The target is guanine deaminase from Legionella.

Target sequence: MTNFIKRTIQLATENVKQGGRPFACIITKNNVIVAEGTNQVAQTKDPTAHAEIVAIRTATAKLKTEHLIDCEFFILAHPCPMCLAAMYYCSPLKVTFITTRDEYKKYYEDHRKYFTLDNFYGEFAKSWQERNMPMEHHADPEGIEVYKLWQKMNQSSNPKS

Starting minibinder: QPPLSPVEEILVDLIYAMGMPSREDAREFMYWLKDLGFTEEDLIEIIRMNAENPPEVAARLDQ

In silico complex, binder last:
Amino acid sequence: MTNFIKRTIQLATENVKQGGRPFACIITKNNVIVAEGTNQVAQTKDPTAHAEIVAIRTATAKLKTEHLIDCEFFILAHPCPMCLAAMYYCSPLKVTFITTRDEYKKYYEDHRKYFTLDNFYGEFAKSWQERNMPMEHHADPEGIEVYKLWQKMNQSSNPKS
Amino acid sequence: QPPLSPVEEILVDLIYAMGMPSREDAREFMYWLKDLGFTEEDLIEIIRMNAENPPEVAARLDQ
Repeated sequence: MTNFIKRTIQLATENVKQGGRPFACIITKNNVIVAEGTNQVAQTKDPTAHAEIVAIRTATAKLKTEHLIDCEFFILAHPCPMCLAAMYYCSPLKVTFITTRDEYKKYYEDHRKYFTLDNFYGEFAKSWQERNMPMEHHADPEGIEVYKLWQKMNQSSNPKS
Repeated sequence: QPPLSPVEEILVDLIYAMGMPSREDAREFMYWLKDLGFTEEDLIEIIRMNAENPPEVAARLDQ
């Protein structure tokens, strides 16, 4: 436990010294670190390259699975909504975070057009009609046919003959 | 059974010390990584990520 916390802090510190943003993530399986990530957004200009996303991509590629069910996450900060959702898709045993948003927002800011670090969970929880980011549902009956095709091609389960 | 390489021995010792229920479980974990295609260089990276004292571990690996 404490070793993984300290290593997460060390990774983030090294990233800052190299011009990266102050975030890190490690993923363990059976108490072995199998993947690590740091925030690479500044280095790559990829807005999705958060430490958790980088670590997940490394872990799933190396372990050849989309399921990290026996894994634990250690992250420097309480996750943003993107990273929280990404971790939910992995179904991990546990997520341990070291700092809270109230603590780190005194030293780190990230202002985006449609949300701030103070409100991004509230913004994401809105119905799509009320979000600050404009969204539109444009219905087309051909859209659902893609899912019918997928279902037909994936009928390995036996729908009654 | 061929003997474990020096890297494999260090990794098994490390994994067991980190809390695997038995040394055999640590060996099984190491073999699972190899079955996935982890190379010796990949195993060294696992050791490096998990070592409490990286300079000491690096010295052991450089023997």

All structures and binding outcomes here were computed, and none was checked by experiment.

## Variant 1: L36K

Owing to L36K, the complex was predicted to weaken. In the starting design, the first template, this helix 2 leucine lay against target L63 and K64 and made a backbone hydrogen bond to K64. The variant could not be placed reliably; a lysine probably suited neither the hydrophobic neighbour nor the positive one.

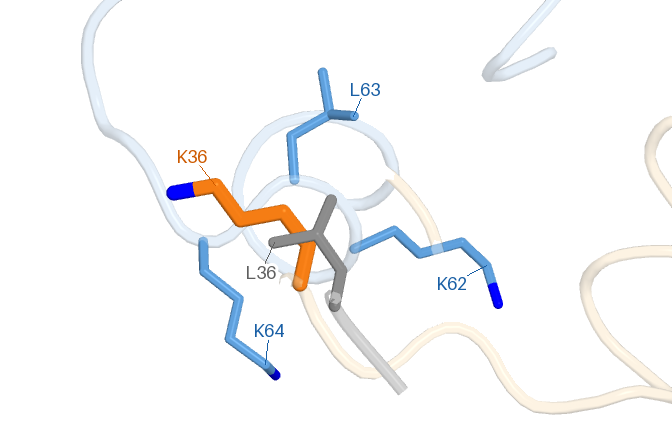
L36K beside target K62, L63 and K64, with the old side chain gray, the new one orange and target residues blue. Throughout, dashed lines are the polar contacts of just the one model drawn; some don't hold up in repeat predictions, and the text doesn't count them.

## Variant 2: M20S and M49T

Grafting M20S and M49T onto the template greatly loosened its predicted grip. The binder's loop residue M20 had touched target N30, while M49 in helix 3 had covered target I33, V34 and E36. No dependable binding mode remained. Short polar side chains presumably could not replace that packing, though either substitution might have been responsible.

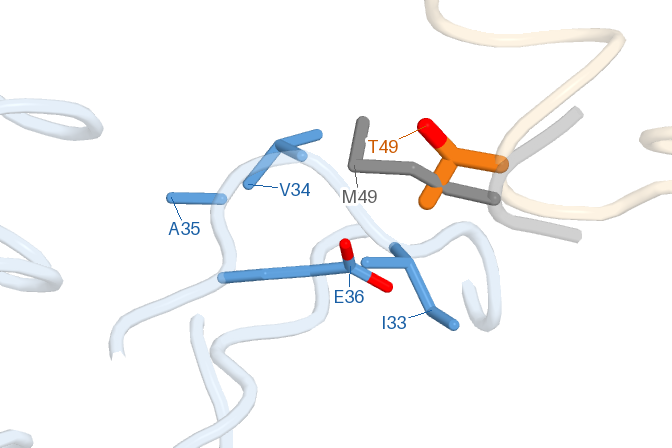
M49T with target I33, V34, A35 and E36.

## Variant 3: L36Q and N50I

L36Q with N50I left the design a much weaker binder in the prediction, with no clear docking position. Binder N50, in helix 3, had rested on target V32 and I33 and hydrogen-bonded to the I33 backbone. An isoleucine side chain cannot make that bond, and glutamine may also have compromised the leucine's contact with target L63.

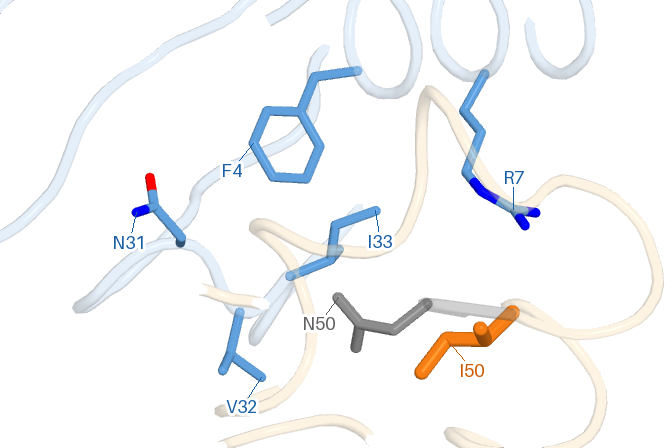
N50I, laid onto the template's pose, near target V32 and I33.

## Variant 4: E45K

With E45K, the modelled complex weakened and its arrangement became uncertain. Binder E45, in helix 3, had no persistent target contact, so no lost interaction explained the result. Reversing a charge near target K62 may have introduced repulsion.

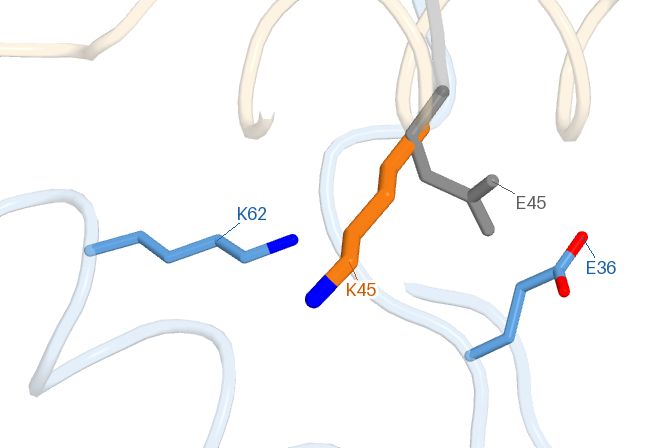
E45K with target E36 and K62.

## Variant 5: D42N

Introducing D42N sharply loosened the template's computed hold on the target. Binder D42, also in helix 3, had only grazed target K62, yet the variant could not be docked with confidence. Asparagine keeps roughly the shape of aspartate without its charge, suggesting that negative charge here mattered more than the slight contact implied.

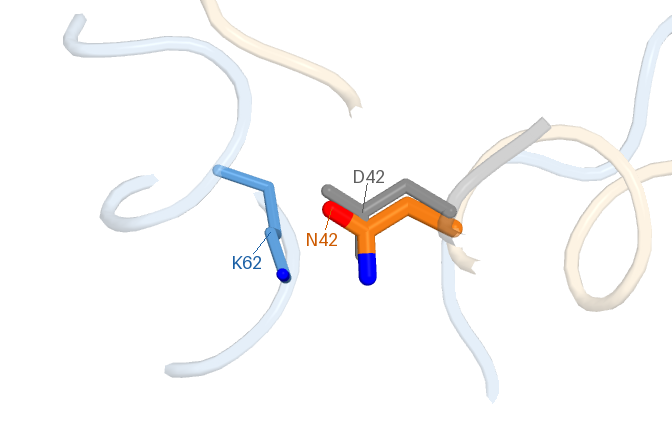
D42N, superimposed on the template's pose, beside target K62.

## Variant 6: L36Q and E52N

L36Q and E52N made for a weaker predicted binder. In the template, L36 had met target L63 and K64, and E52 in helix 3 had hydrogen-bonded to target N3. The variant's placement was too uncertain to show which contacts survived, and the two effects could not be separated.

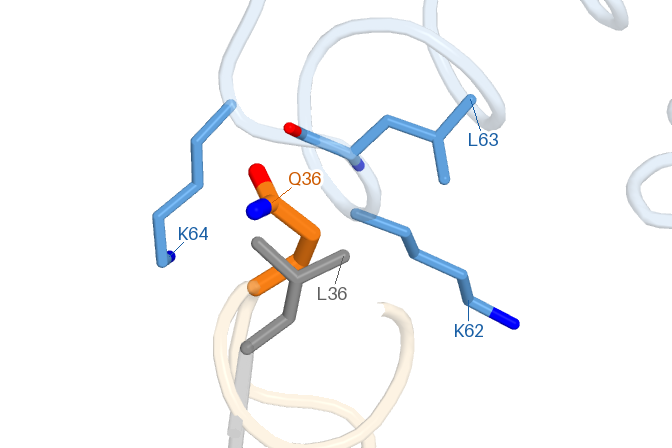
L36Q with target K62, L63 and K64.

## Variant 7: P54A

Owing to P54A, the predicted complex strengthened. Neither proline nor alanine at this loop position made lasting contact with the target, but nearby interactions shifted. Binder N53 took over from E52 in hydrogen-bonding to target N3 and also packed against it, while binder M49 reached target A35. Removing the rigid proline may have let the end of helix 3 settle differently. This variant became the template.

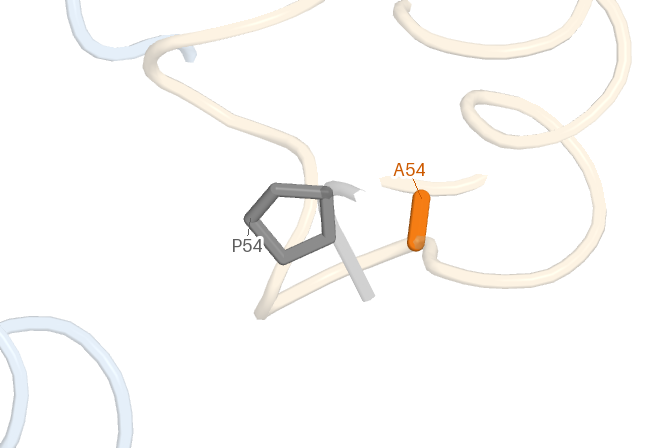
P54A, with the old binder laid onto the new pose and no target residue close enough to draw.

## Variant 8: E52I and N53G

Grafting E52I and N53G onto the template improved its modelled grip. Binder E52, by now salt-bridged to target R7, gave way to an isoleucine nestled against target N3, K6 and R7. Glycine gave up the asparagine's hydrogen bond and only brushed target N3. Elsewhere, binder L36 gained packing against target K64, and binder D42 lost a salt bridge to target K62.

The aliphatic stems of lysine and arginine can accommodate a hydrophobic partner, which may explain the gain, although neither substitution was tested alone. Both were carried forward.

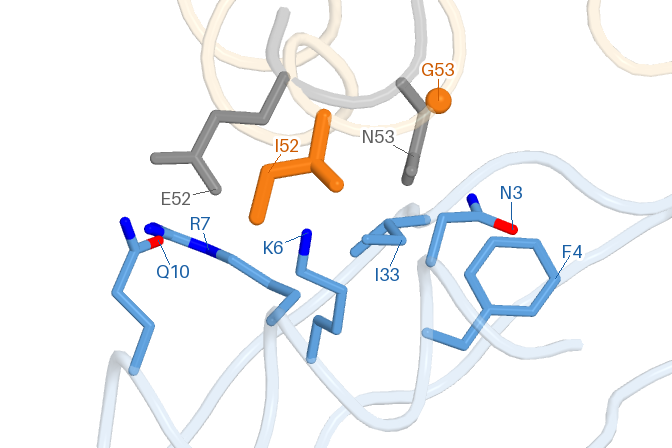
E52I and N53G with target residues including N3, K6 and R7.

## Variant 9: F29E and M49W

F29E with M49W left the design a far weaker predicted binder, lacking a trustworthy pose. The ring of binder F29, in helix 2, had lain across target K29, N30 and V32, and binder M49 had covered target I33, V34 and E36. A charge beside V32, a bulky indole against the strand, or both could have spoiled the fit.

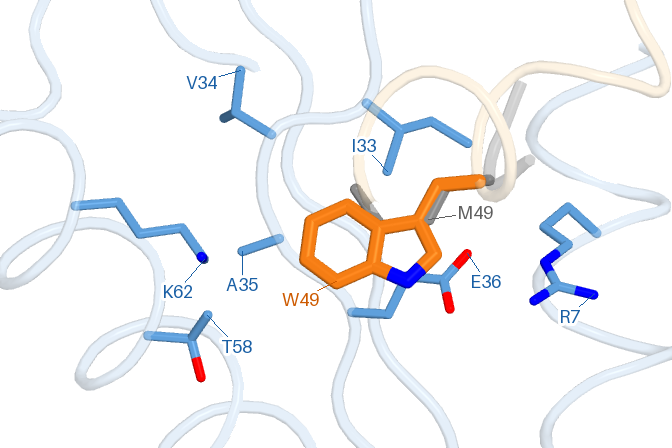
M49W with the target stretch from I33 to E36, plus R7, T58 and K62.

## Variant 10: Y31D

With Y31D, the complex was computed to strengthen. This helix 2 position had no consistent target contact before or after, but the salt bridge from binder D42 to target K62 returned. The effect was presumably indirect, perhaps through added negative charge near a lysine-rich site. The substitution stayed in the template.

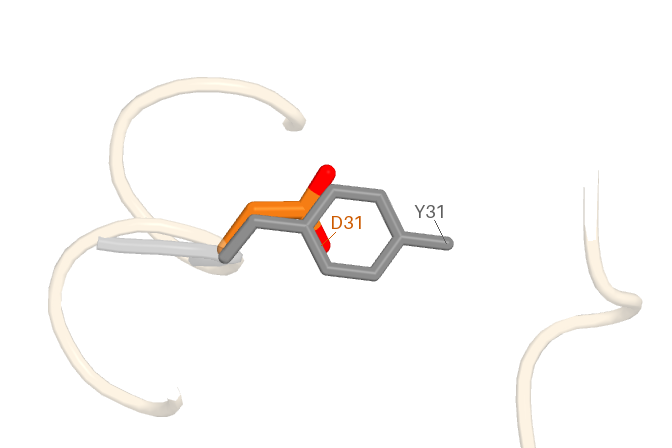
Y31D, with no target residue near enough to be shown.

## Variant 11: F29A and E45Q

Adding F29A and E45Q to the template greatly loosened its expected grip, and no reliable pose emerged. Alanine removed the ring that had spanned target K29, N30 and V32. Glutamine neutralized binder E45, which in this template formed a salt bridge with target K62. Either loss could have contributed.

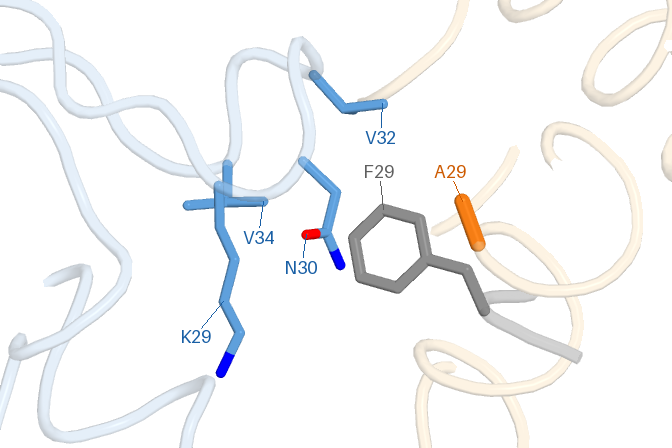
F29A with target K29, N30, V32 and V34.

## Variant 12: W32S and F38W

W32S and F38W together made the design a stronger predicted binder. In helix 2, serine gave up the contacts of W32 with target K29 and L63. In the following loop, F38 had leaned on target K62 and L63, whereas W38 lay against target V34 and K62 and hydrogen-bonded to the K62 backbone. Binder I46 also replaced M49 against target V34.

The indole NH offers a donor that phenylalanine lacks, a plausible source of the gain, though the pair was only tested together. Both substitutions entered the template.

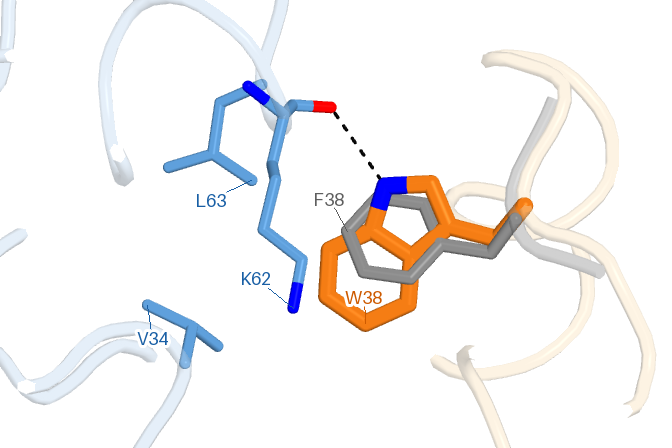
F38W with target V34, K62 and L63.

## Variant 13: M49F

Owing to M49F, the modelled complex weakened greatly. Methionine had touched target I33 and E36; phenylalanine kept both and added V34, so the contacts did not explain the drop. Taken with the threonine and tryptophan variants, this hinted that the site preferred a long, flexible, unbranched side chain.

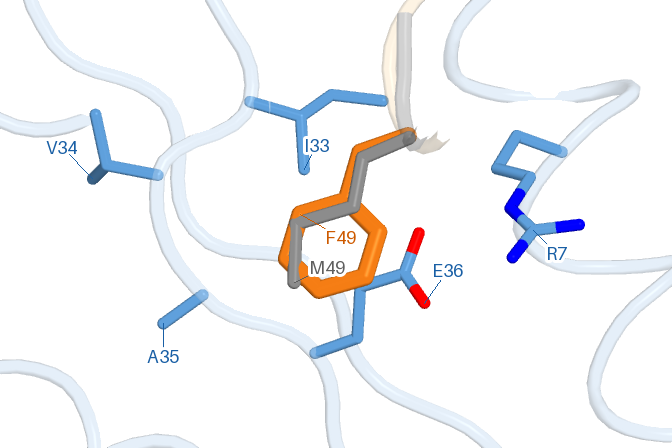
M49F with target R7 and the stretch from I33 to E36.

## Variant 14: F29S and L36I

Grafting F29S and L36I onto the template severely loosened its predicted hold and left its position unresolved. Serine was probably too small and polar to replace the ring over target K29, N30 and V32. Isoleucine remained hydrophobic, but its beta branch may have fitted less well against target L63 and K64.

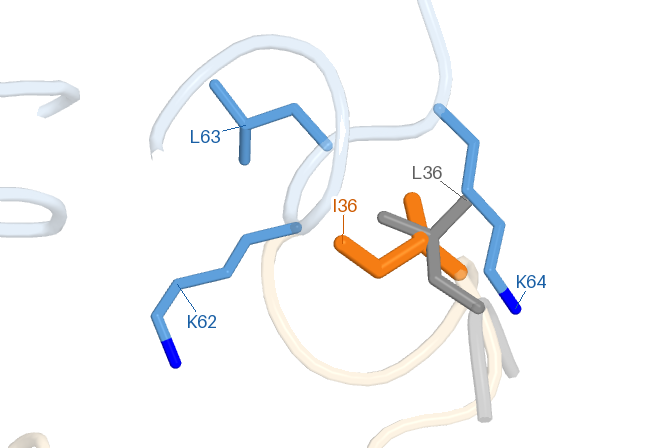
L36I with target K62, L63 and K64.

## Variant 15: I15L and N50W

I15L with N50W left a far weaker binder by prediction, with no convincing placement. Binder I15, in helix 1, had contacted target V32, as had binder N50. Leucine was the milder change, whereas tryptophan probably crowded the strand and forfeited the hydrogen bond to the target's I33 backbone. Their separate effects remained unknown.

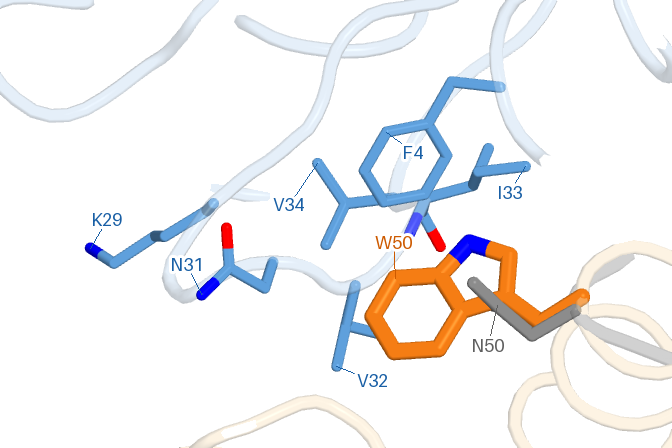
N50W, laid onto the template's pose, among target residues including F4, V32 and I33.

## Variant 16: N50V

With N50V alone, the predicted complex weakened greatly and no longer had a well-defined geometry. Valine is close to asparagine in size, but its side chain cannot hydrogen-bond to the backbone of target I33. Loss of that bond would fit all three replacements tried here.

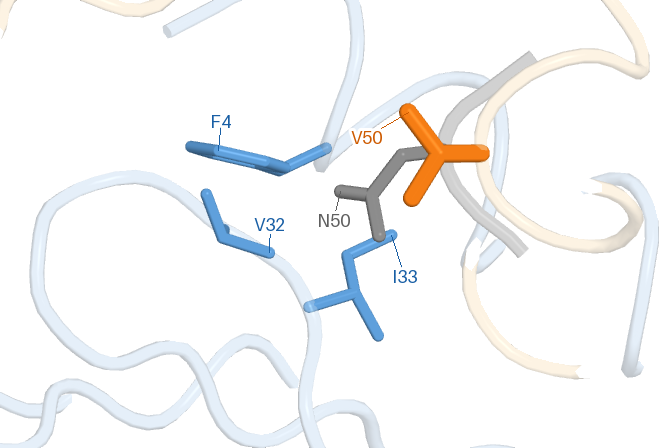
N50V, superimposed on the template's pose, with target F4, V32 and I33.

## The final design

The best design was variant 12, carrying Y31D, W32S, F38W, E52I, N53G and P54A. It was predicted to bind far better than the start, with a confidently modelled interface.

Final sequence: QPPLSPVEEILVDLIYAMGMPSREDAREFMDSLKDLGWTEEDLIEIIRMNAIGAPEVAARLDQ

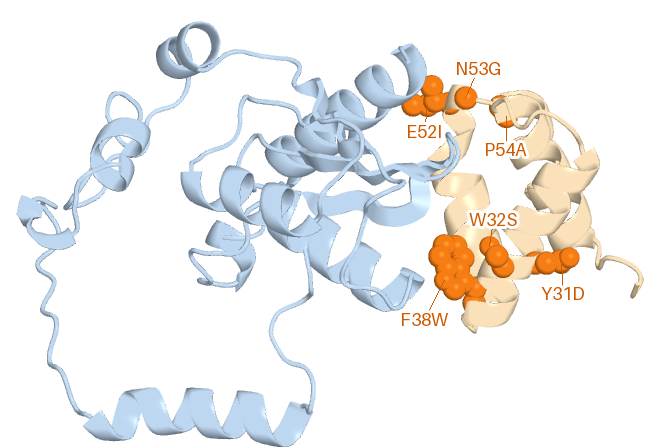
The final complex, with the target pale blue, the binder pale orange and side chains that differ from the start as orange spheres.

## What this target wants

The predictions favored hydrophobic cover on and around the target's V32 to E36 strand. Binder I15, M18 and F29 gathered on target V32, with M18 also reaching target F4 and M20 touching target N30. Binder I46 met target V34, and a flexible M49 lay over target I33 and E36. Amid this packing, the models preferred asparagine at binder position 50, hydrogen-bonded to the target's I33 backbone.

Around target K62 to K64, they favored leucine at binder position 36, tryptophan at 38 together with serine at 32, and acidic side chains at 42 and 45. Near target N3, K6 and R7, they favored isoleucine at binder position 52 paired with glycine at 53. Binder D31 and A54 appeared to help indirectly.

The predictions argued most directly against lysine at binder position 36 or 45, neutralizing D42, phenylalanine at 49 and a hydrophobic replacement for N50. Small or charged replacements for F29 also fared poorly, though always alongside a second substitution.